A minibinder against a PIN-family toxin

A tryptophan, its broad two-ring side chain set on a helix, was the most distinctive residue of the site. It belonged to the target, the PIN-family toxin component of a toxin-antitoxin system from Lautropia. The structures and binding effects described here, however plausible, were computed and not measured.

Target sequence: MKLLLDTQVMKAWLTGATDRLSAETIALLQDPQNERYYSTASIWELSLKEGMGASNVKLNPHQVVTELKEQGFIELSLRAATLWRAFRLSSRIQRDPFDRLLLAQAQQKGLKLLTVDPQMLQHELPEVLAA

Starting binder: NEDEEFIEKMKKELKKYAKGDPELLMILMFYRIVKFAIMQEKKKEKSEKRKEEIKEWKKVAKKLEKIIEEEFGVKVENKY

Structure prediction before any mutation:
């Protein structure tokens, strides 16, 4: 499988709060046959939310990138085509711009987006997995 | 540094323009994401692929500027 972490799953994995993740998700992320991805959109979301005081766990974006790369995660850079797809997604699916970018990246690259977001999960999209 | 200054300016603009209008907030967030992406691409080593990517980002930025100005009556600053 080719797995893309949403921002919340990424944070839970890096901070060791894996009790917020299902046993199935932990097994998927530990399976060496799976490719594990993170998006620069999630890194930017961390940078914005850190400055807005929204998170109860503070993560340095540079340290996050370093740690993910050391664990063998593959970085997905934002592309202009991705933004265009994300802009055109139905607002019924998701209004959050970062979540729309992550979904668009998963669709364009054939990835499975791991998320805990009920708004994203309720639509039963084939590219979305419950974390 | 430049990334921190850009992010802080973006936060101020989002608070200023997006009071009580979630559609405007969404479009402004996309517009600022595009501007940030252009800035990051310009910091990387030059290549034909990167030049083309910046060109495509600029096309998206212009379309979003038009929507923001024409549909919402908001003039966006060109500085990041």
């Amino acid at each position: 499988m080719k797995l893309l972490l949403d921002t919340q799953v990424m944070k839970a994995w890096l901070t060791g709060a894996t009790d917020r993740l299902s046993a199935e998700t932990i097994a998927l992320l530990q399976d060496p046959q799976n490719e594990r991805y993170y998006s620069t959109a999630s890194i930017w979301e961390l940078s914005l939310k850190e400055g807005m005081g929204a998170s109860n766990v503070k993560l340095n974006p540079h340290q996050v990138v370093t740690e993910l790369k050391e664990q063998g995660f593959i970085e997905l850079s934002l592309r202009a085509a991705t933004l265009w797809r994300a802009f055109r997604l139905s607002s019924r699916i998701q209004r959050d711009p970062f979540d729309r970018l992550l979904l668009a990246q998963a669709q364009q690259k054939g990835l499975k987006l791991l998320t805990v977001d009920p708004q994203m999960l309720q639509h039963e999209l084939p590219e979305v997995l419950a974390a | 540094n430049e990334d921190e200054e850009f992010i802080e300016k973006m936060k101020k603009e989002l608070k200023k323009y997006a009071k009580g209008d979630p559609e405007l907030l969404m479009i402004l967030m996309f517009y600022r994401i595009v501007k940030f992406a252009i800035m990051q691409e310009k910091k990387k080593e030059k290549s034909e692929k990167r030049k083309e990517e910046i060109k495509e980002w600029k096309k998206v930025a212009k379309k979003l500027e038009k929507i923001i100005e024409e549909e919402f009556g908001v003039k966006v600053e060109n500085k990041y």

The 80-residue helical binder began without a reliably modelled position on the target. Every mutation was in the binder, and each variant was built on and compared with the incumbent, the best design up to that point.

Once Phe30Glu in helix 2 and Val60Ser in helix 3 were introduced, the predicted interaction weakened. Both made nonpolar positions polar, but neither design docked convincingly, so no contact could explain the loss.

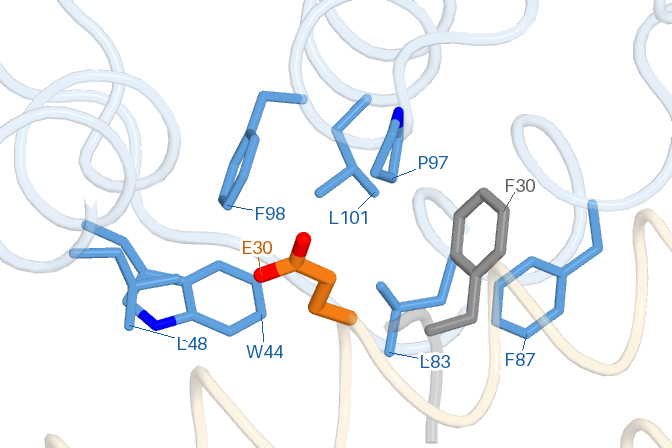
Phe30Glu with target Trp44, Leu83, Phe87 and Pro97; close-ups show old side chains in gray, new ones in orange and target residues in blue. In every panel, a dashed line is a polar contact in that particular model; the text goes by what most predictions agree on, which may be fewer bonds.

As for Phe36Val in helix 2, the binder ended up binding worse in the model. An aromatic ring gave way to a small branched side chain, and the placement stayed uncertain.

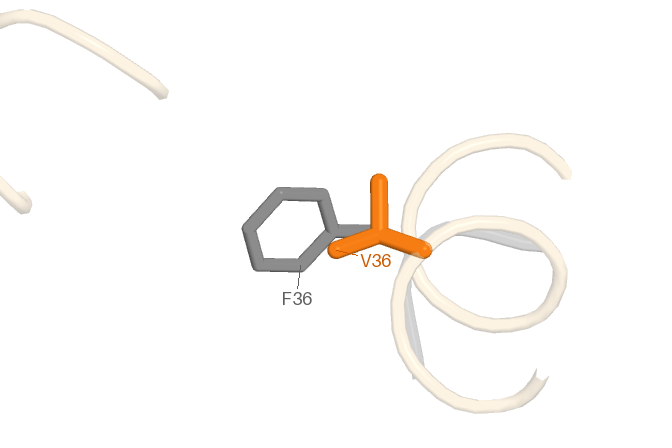
Phe36Val, with the old binder laid onto the new pose and no target residue near enough to draw.

The variant with Phe36Trp and, in helix 3, Glu56Leu was predicted to bind worse. A larger ring and one less charge still gave no dependable complex, and their effects could not be separated.

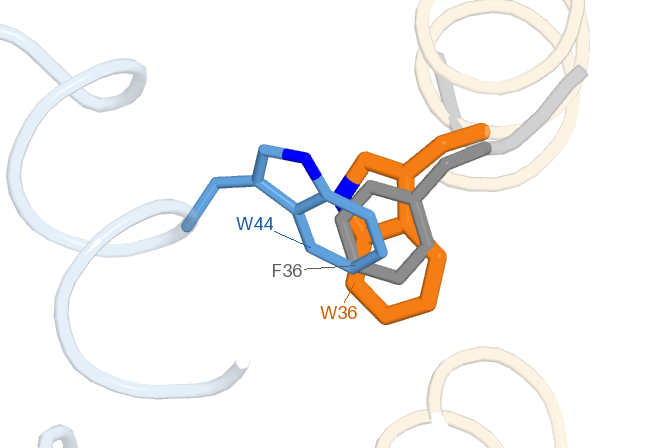
Phe36Trp with target Trp44.

Once Ala18Glu in a loop and Arg32Phe in helix 2 were introduced, the predicted interaction strengthened greatly, and this variant became the incumbent. The binder now had a defined position, yet neither new residue touched the target consistently. The benefit may have been indirect, perhaps through the binder's own fold, and could not be assigned to either mutation.

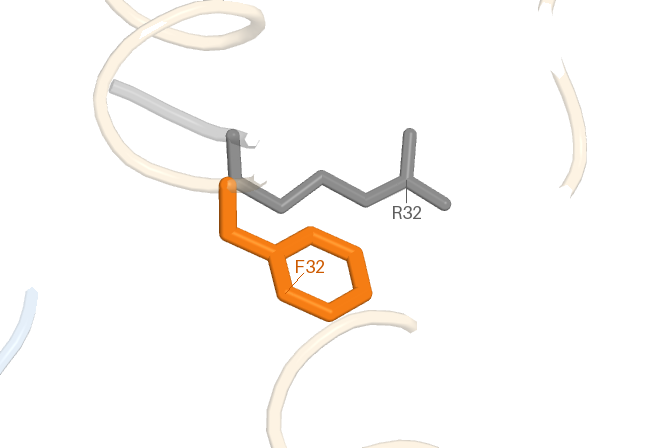
Arg32Phe, with no target residue near enough to draw.

As for Ile7Leu in helix 1 with Ile27Glu in helix 2, the binder ended up with far weaker predicted binding. Ile7 had rested on target Gly51, whereas leucine only grazed target Ser47 and Leu48. Ile27 had lain against target Phe87, a contact that glutamate gave up, plausibly because a charge suited the ring poorly. The binder's Lys11 also moved its hydrogen bond from the backbone of target Gly51 to that of Ser47.

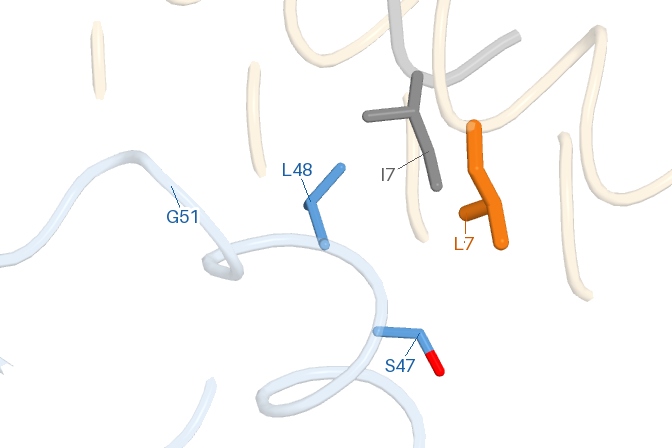
Ile7Leu with target Ser47, Leu48 and Gly51.

The variant with Glu23Ala in helix 2 and Lys63Met in helix 3 was predicted to bind far worse. Alanine could not keep the salt bridge from Glu23 to Arg95, on a target loop. Methionine retained the lysine's contact with target Trp84 and added Phe87, so the lost bridge seemed the likelier cause, although binder Phe36 and Gln40 lost contacts too.

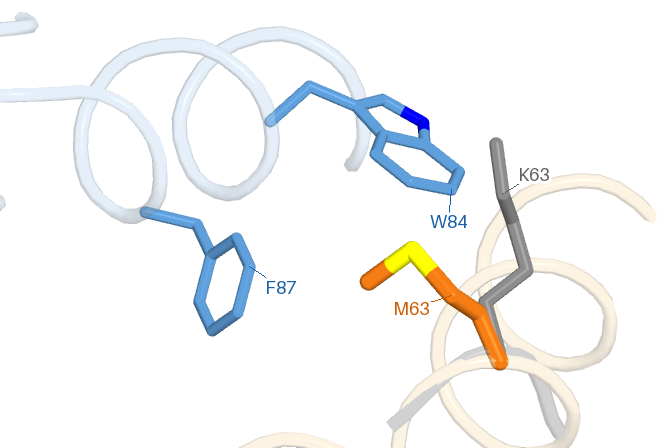
Lys63Met with target Trp84 and Phe87.

Once Glu23Trp and Met26Asp were introduced together in helix 2, the predicted interaction weakened sharply. The binder no longer settled in a credible position. The pair removed both the salt bridge to target Arg95 and the methionine that had lain along target Arg95 and Arg100.

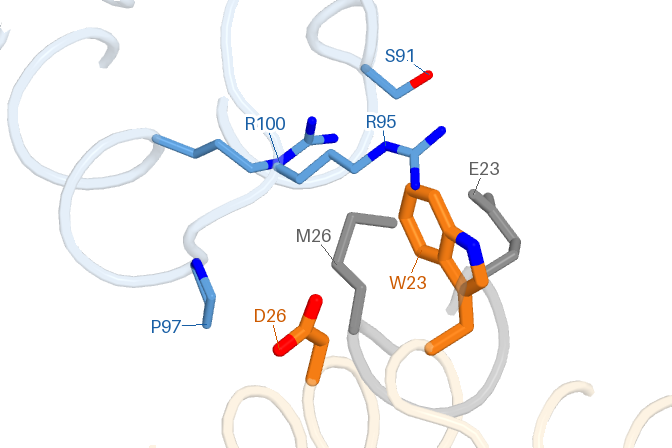
Glu23Trp and Met26Asp with target Arg95, Pro97 and Arg100.

As for Met26Gly alone, the binder ended up binding far worse in the model, again without a clear placement. Glycine offered no side chain to the two target arginines and tends to destabilize helices, so lost packing, a looser helix or both may have been responsible.

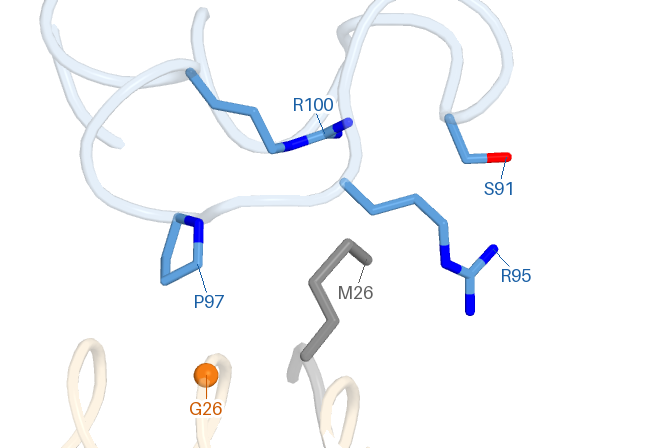
Met26Gly with target Arg95, Pro97 and Arg100.

The Phe30Asp variant was predicted to bind far worse. In the incumbent, Phe30 filled a pocket formed by target Leu83, Ala86, Phe87, Pro97, Arg100 and Leu101. With aspartate no reliable complex emerged, presumably because a short, charged side chain could neither fill this largely nonpolar hollow nor easily shed its water.

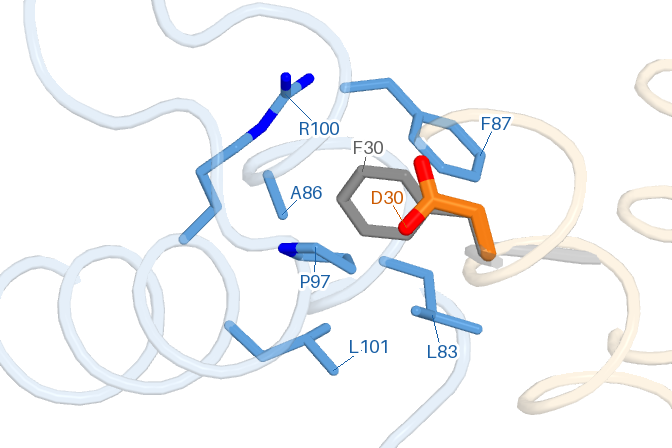
Phe30Asp with target Leu83, Ala86, Phe87, Pro97, Arg100 and Leu101.

Once Phe36Arg was introduced, the predicted interaction weakened markedly. Phenylalanine had spanned target Trp44 and Leu48, while arginine kept only the tryptophan. Helix 1 gained contacts with target Trp44, but binder Lys11 lost its hydrogen bond and Ile33 left target Leu101. Together with the valine and tryptophan variants, this suggested that both shape and nonpolar character mattered here.

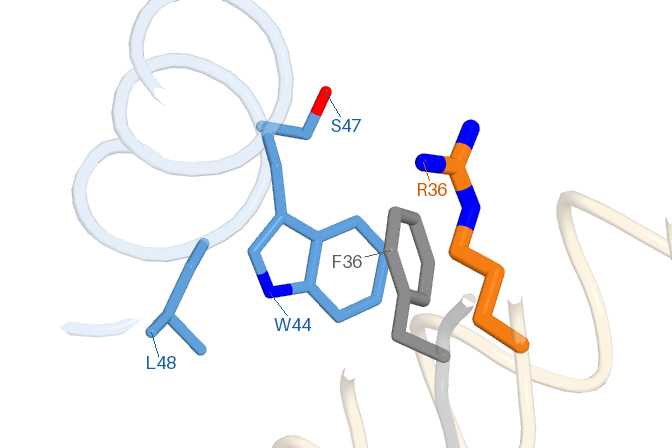
Phe36Arg with target Trp44, Ser47 and Leu48.

As for Lys11Arg in helix 1, the binder was predicted to bind about as well as before, and the incumbent stayed. Arginine, also long and positive, preserved the hydrogen bond to the backbone of target Gly51 and the packing against Gly51 and Met52.

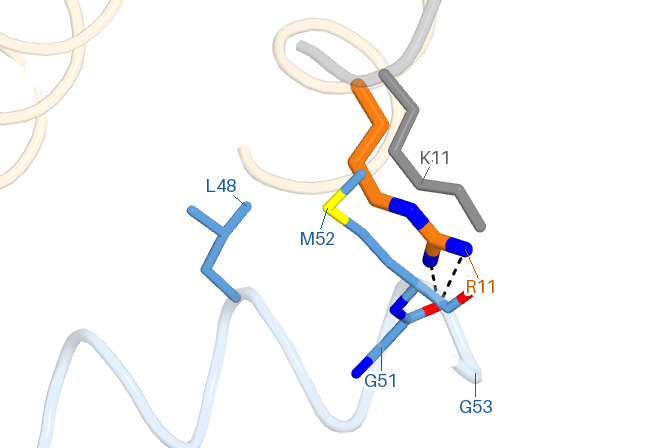
Lys11Arg with target Gly51 and Met52.

The variant with Phe30Val and, in helix 3, Ile67Val was predicted to bind far worse. Of the target pocket, Val30 reached only Pro97, while Val67 lost the isoleucine's contact with target Phe87, and the binder shifted. Both positions remained nonpolar, which pointed to lost bulk as the problem.

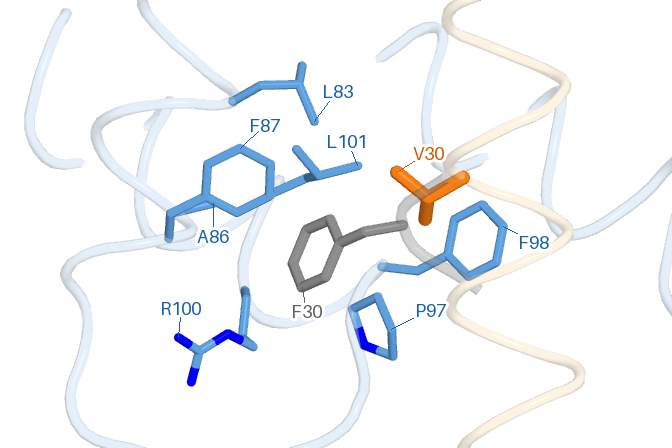
Phe30Val with target Leu83, Phe87, Pro97 and Leu101.

Once Ile7Val and Phe36Arg were introduced together, the predicted interaction weakened greatly. Position 7 moved from target Gly51 to Trp44 and Ser47, Arg36 again missed target Leu48, and binder Glu23 lost its salt bridge. Since the arginine had been costly alone, little could be concluded about the valine.

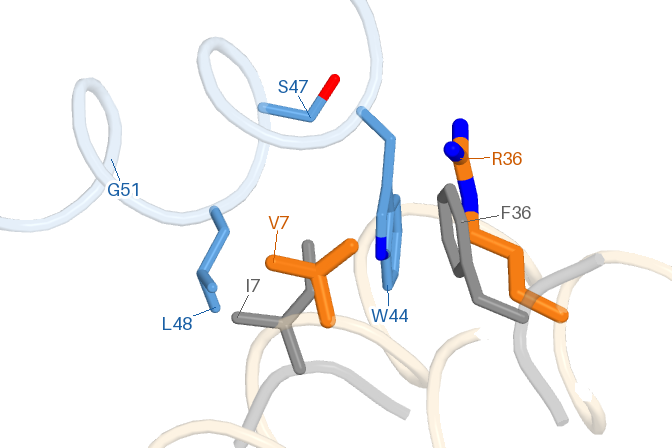
Ile7Val and Phe36Arg with target Trp44, Ser47, Leu48 and Gly51.

As for Met29Lys in helix 2 with Lys49Glu in helix 3, the binder ended up binding better in the model, and both were carried forward. Lys29 kept the methionine's contact with target Pro97 and also reached Met52. Lys49 had sat near target Arg79, so glutamate probably relieved a repulsion, though it made only glancing contact. Binder Ile33 gained packing on target Met52 and Leu83. Neither mutation was tested alone.

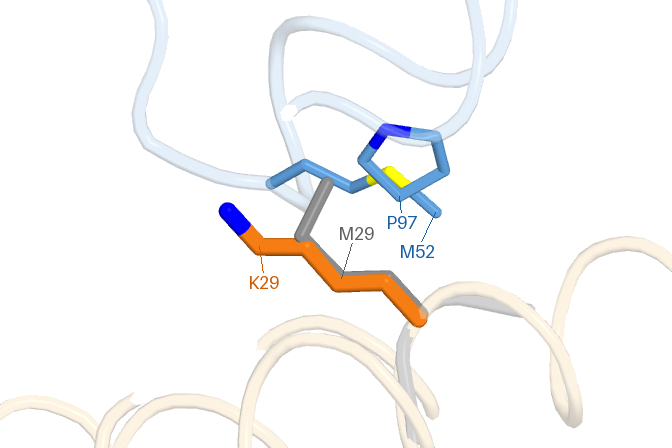
Met29Lys with target Met52 and Pro97.

The Ile27Val and Lys29Leu variant was predicted to bind about as well as the incumbent and was not kept. Valine still met target Phe87, and leucine held target Pro97 while exchanging Met52 for Phe98. A positive charge at position 29 therefore seemed dispensable.

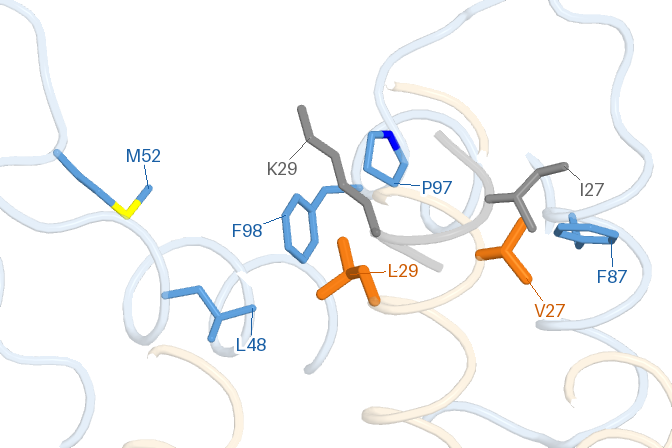
Ile27Val and Lys29Leu with target Met52, Phe87, Pro97 and Phe98.

Once Lys11Phe and Leu14Asp were introduced in helix 1, the predicted interaction weakened. In this incumbent Lys11 formed a salt bridge with target Glu50 and lay against Gly51, whereas phenylalanine touched only Met52. Aspartate lost the contact that Leu14 had made with that same methionine. Either loss could have contributed.

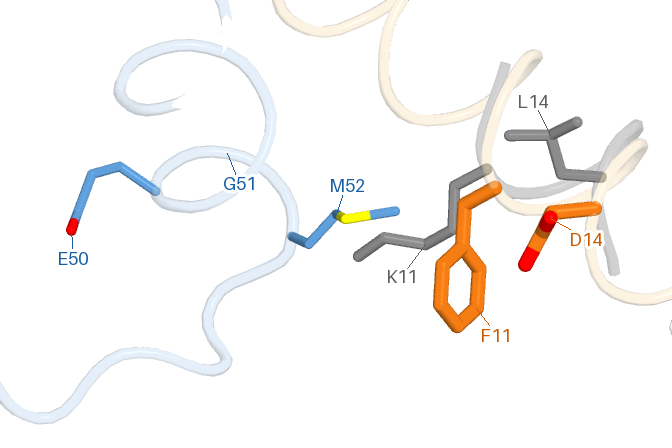
Lys11Phe and Leu14Asp with target Glu50, Gly51 and Met52.

As for Met26Val, predicted binding ended up about the same, and the incumbent stayed. Methionine had rested on target Arg95, while valine only brushed Arg95, Pro97 and Arg100. Set beside the glycine and aspartate variants, this suggested that a modest nonpolar side chain was enough.

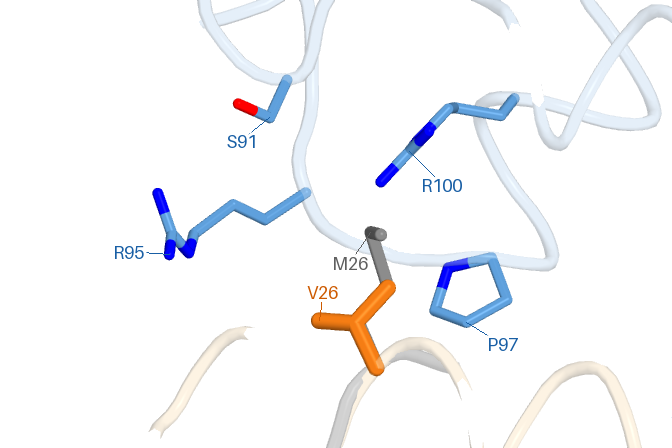
Met26Val with target Arg95, Pro97 and Arg100.

The Ile27Thr variant was predicted to bind better and became the incumbent. Threonine, branched like isoleucine but smaller and more polar, stayed against target Phe87. Elsewhere, binder Met26 reached that ring, Pro22 met target Arg95, and Ile7 met target Leu48. The helix may have seated more closely, although size alone was an unlikely explanation, since the variant with valine here had brought no gain.

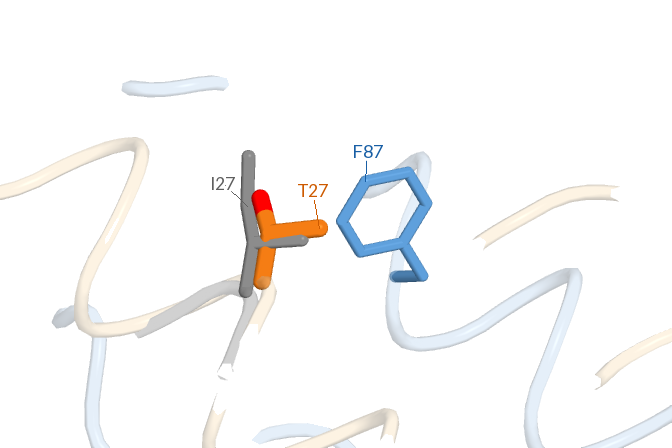
Ile27Thr with target Phe87.

This design was the best overall, with a confidently modelled interface and far better predicted binding than the start. It carried Ala18Glu, Ile27Thr, Met29Lys, Arg32Phe and Lys49Glu.

Final binder: NEDEEFIEKMKKELKKYEKGDPELLMTLKFYFIVKFAIMQEKKKEKSEERKEEIKEWKKVAKKLEKIIEEEFGVKVENKY

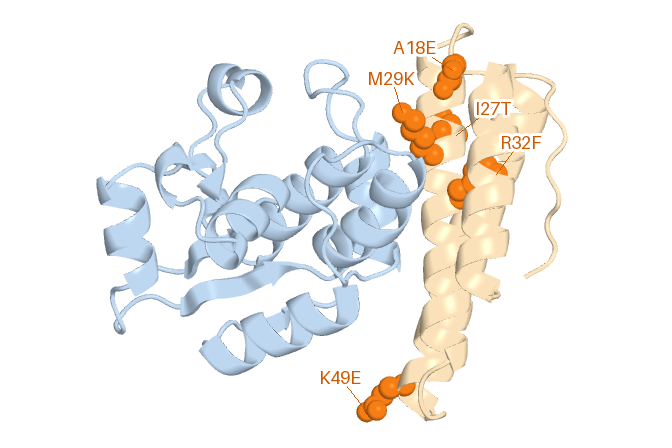
The final complex, with the target in pale blue, the binder in pale orange and the side chains that differ from the start as orange spheres.

The predictions favored a binder whose second helix covered the target's nonpolar surface. Phe30 filled the pocket around target Leu83, Phe87 and Pro97, Ile33 packed beside it, and Phe36 joined target Trp44 and Leu48. At the margin, the models preferred an acid at position 23 for target Arg95, a nonpolar side chain at 26, and an uncharged, branched one at 27, where threonine did best. Position 29 accepted varied side chains able to reach target Pro97.

On the flanks, helix 1 met target Leu48, Gly51 and Met52 through Ile7, Met10 and a long, positive residue at 11. Helix 3 paired Glu53 with target Arg79, laid Trp57 against target Leu78 to Ala80 and Leu83, and covered target Trp84 and Phe87 with Val60, Lys63, Leu64 and Ile67. The predictions also favored keeping Glu18 and Phe32 as a pair, despite their lack of steady target contact. They argued against small or charged replacements for Phe30 and Phe36, glycine at 26, loss of the acid at 23 and, more tentatively, a positive charge near target Arg79.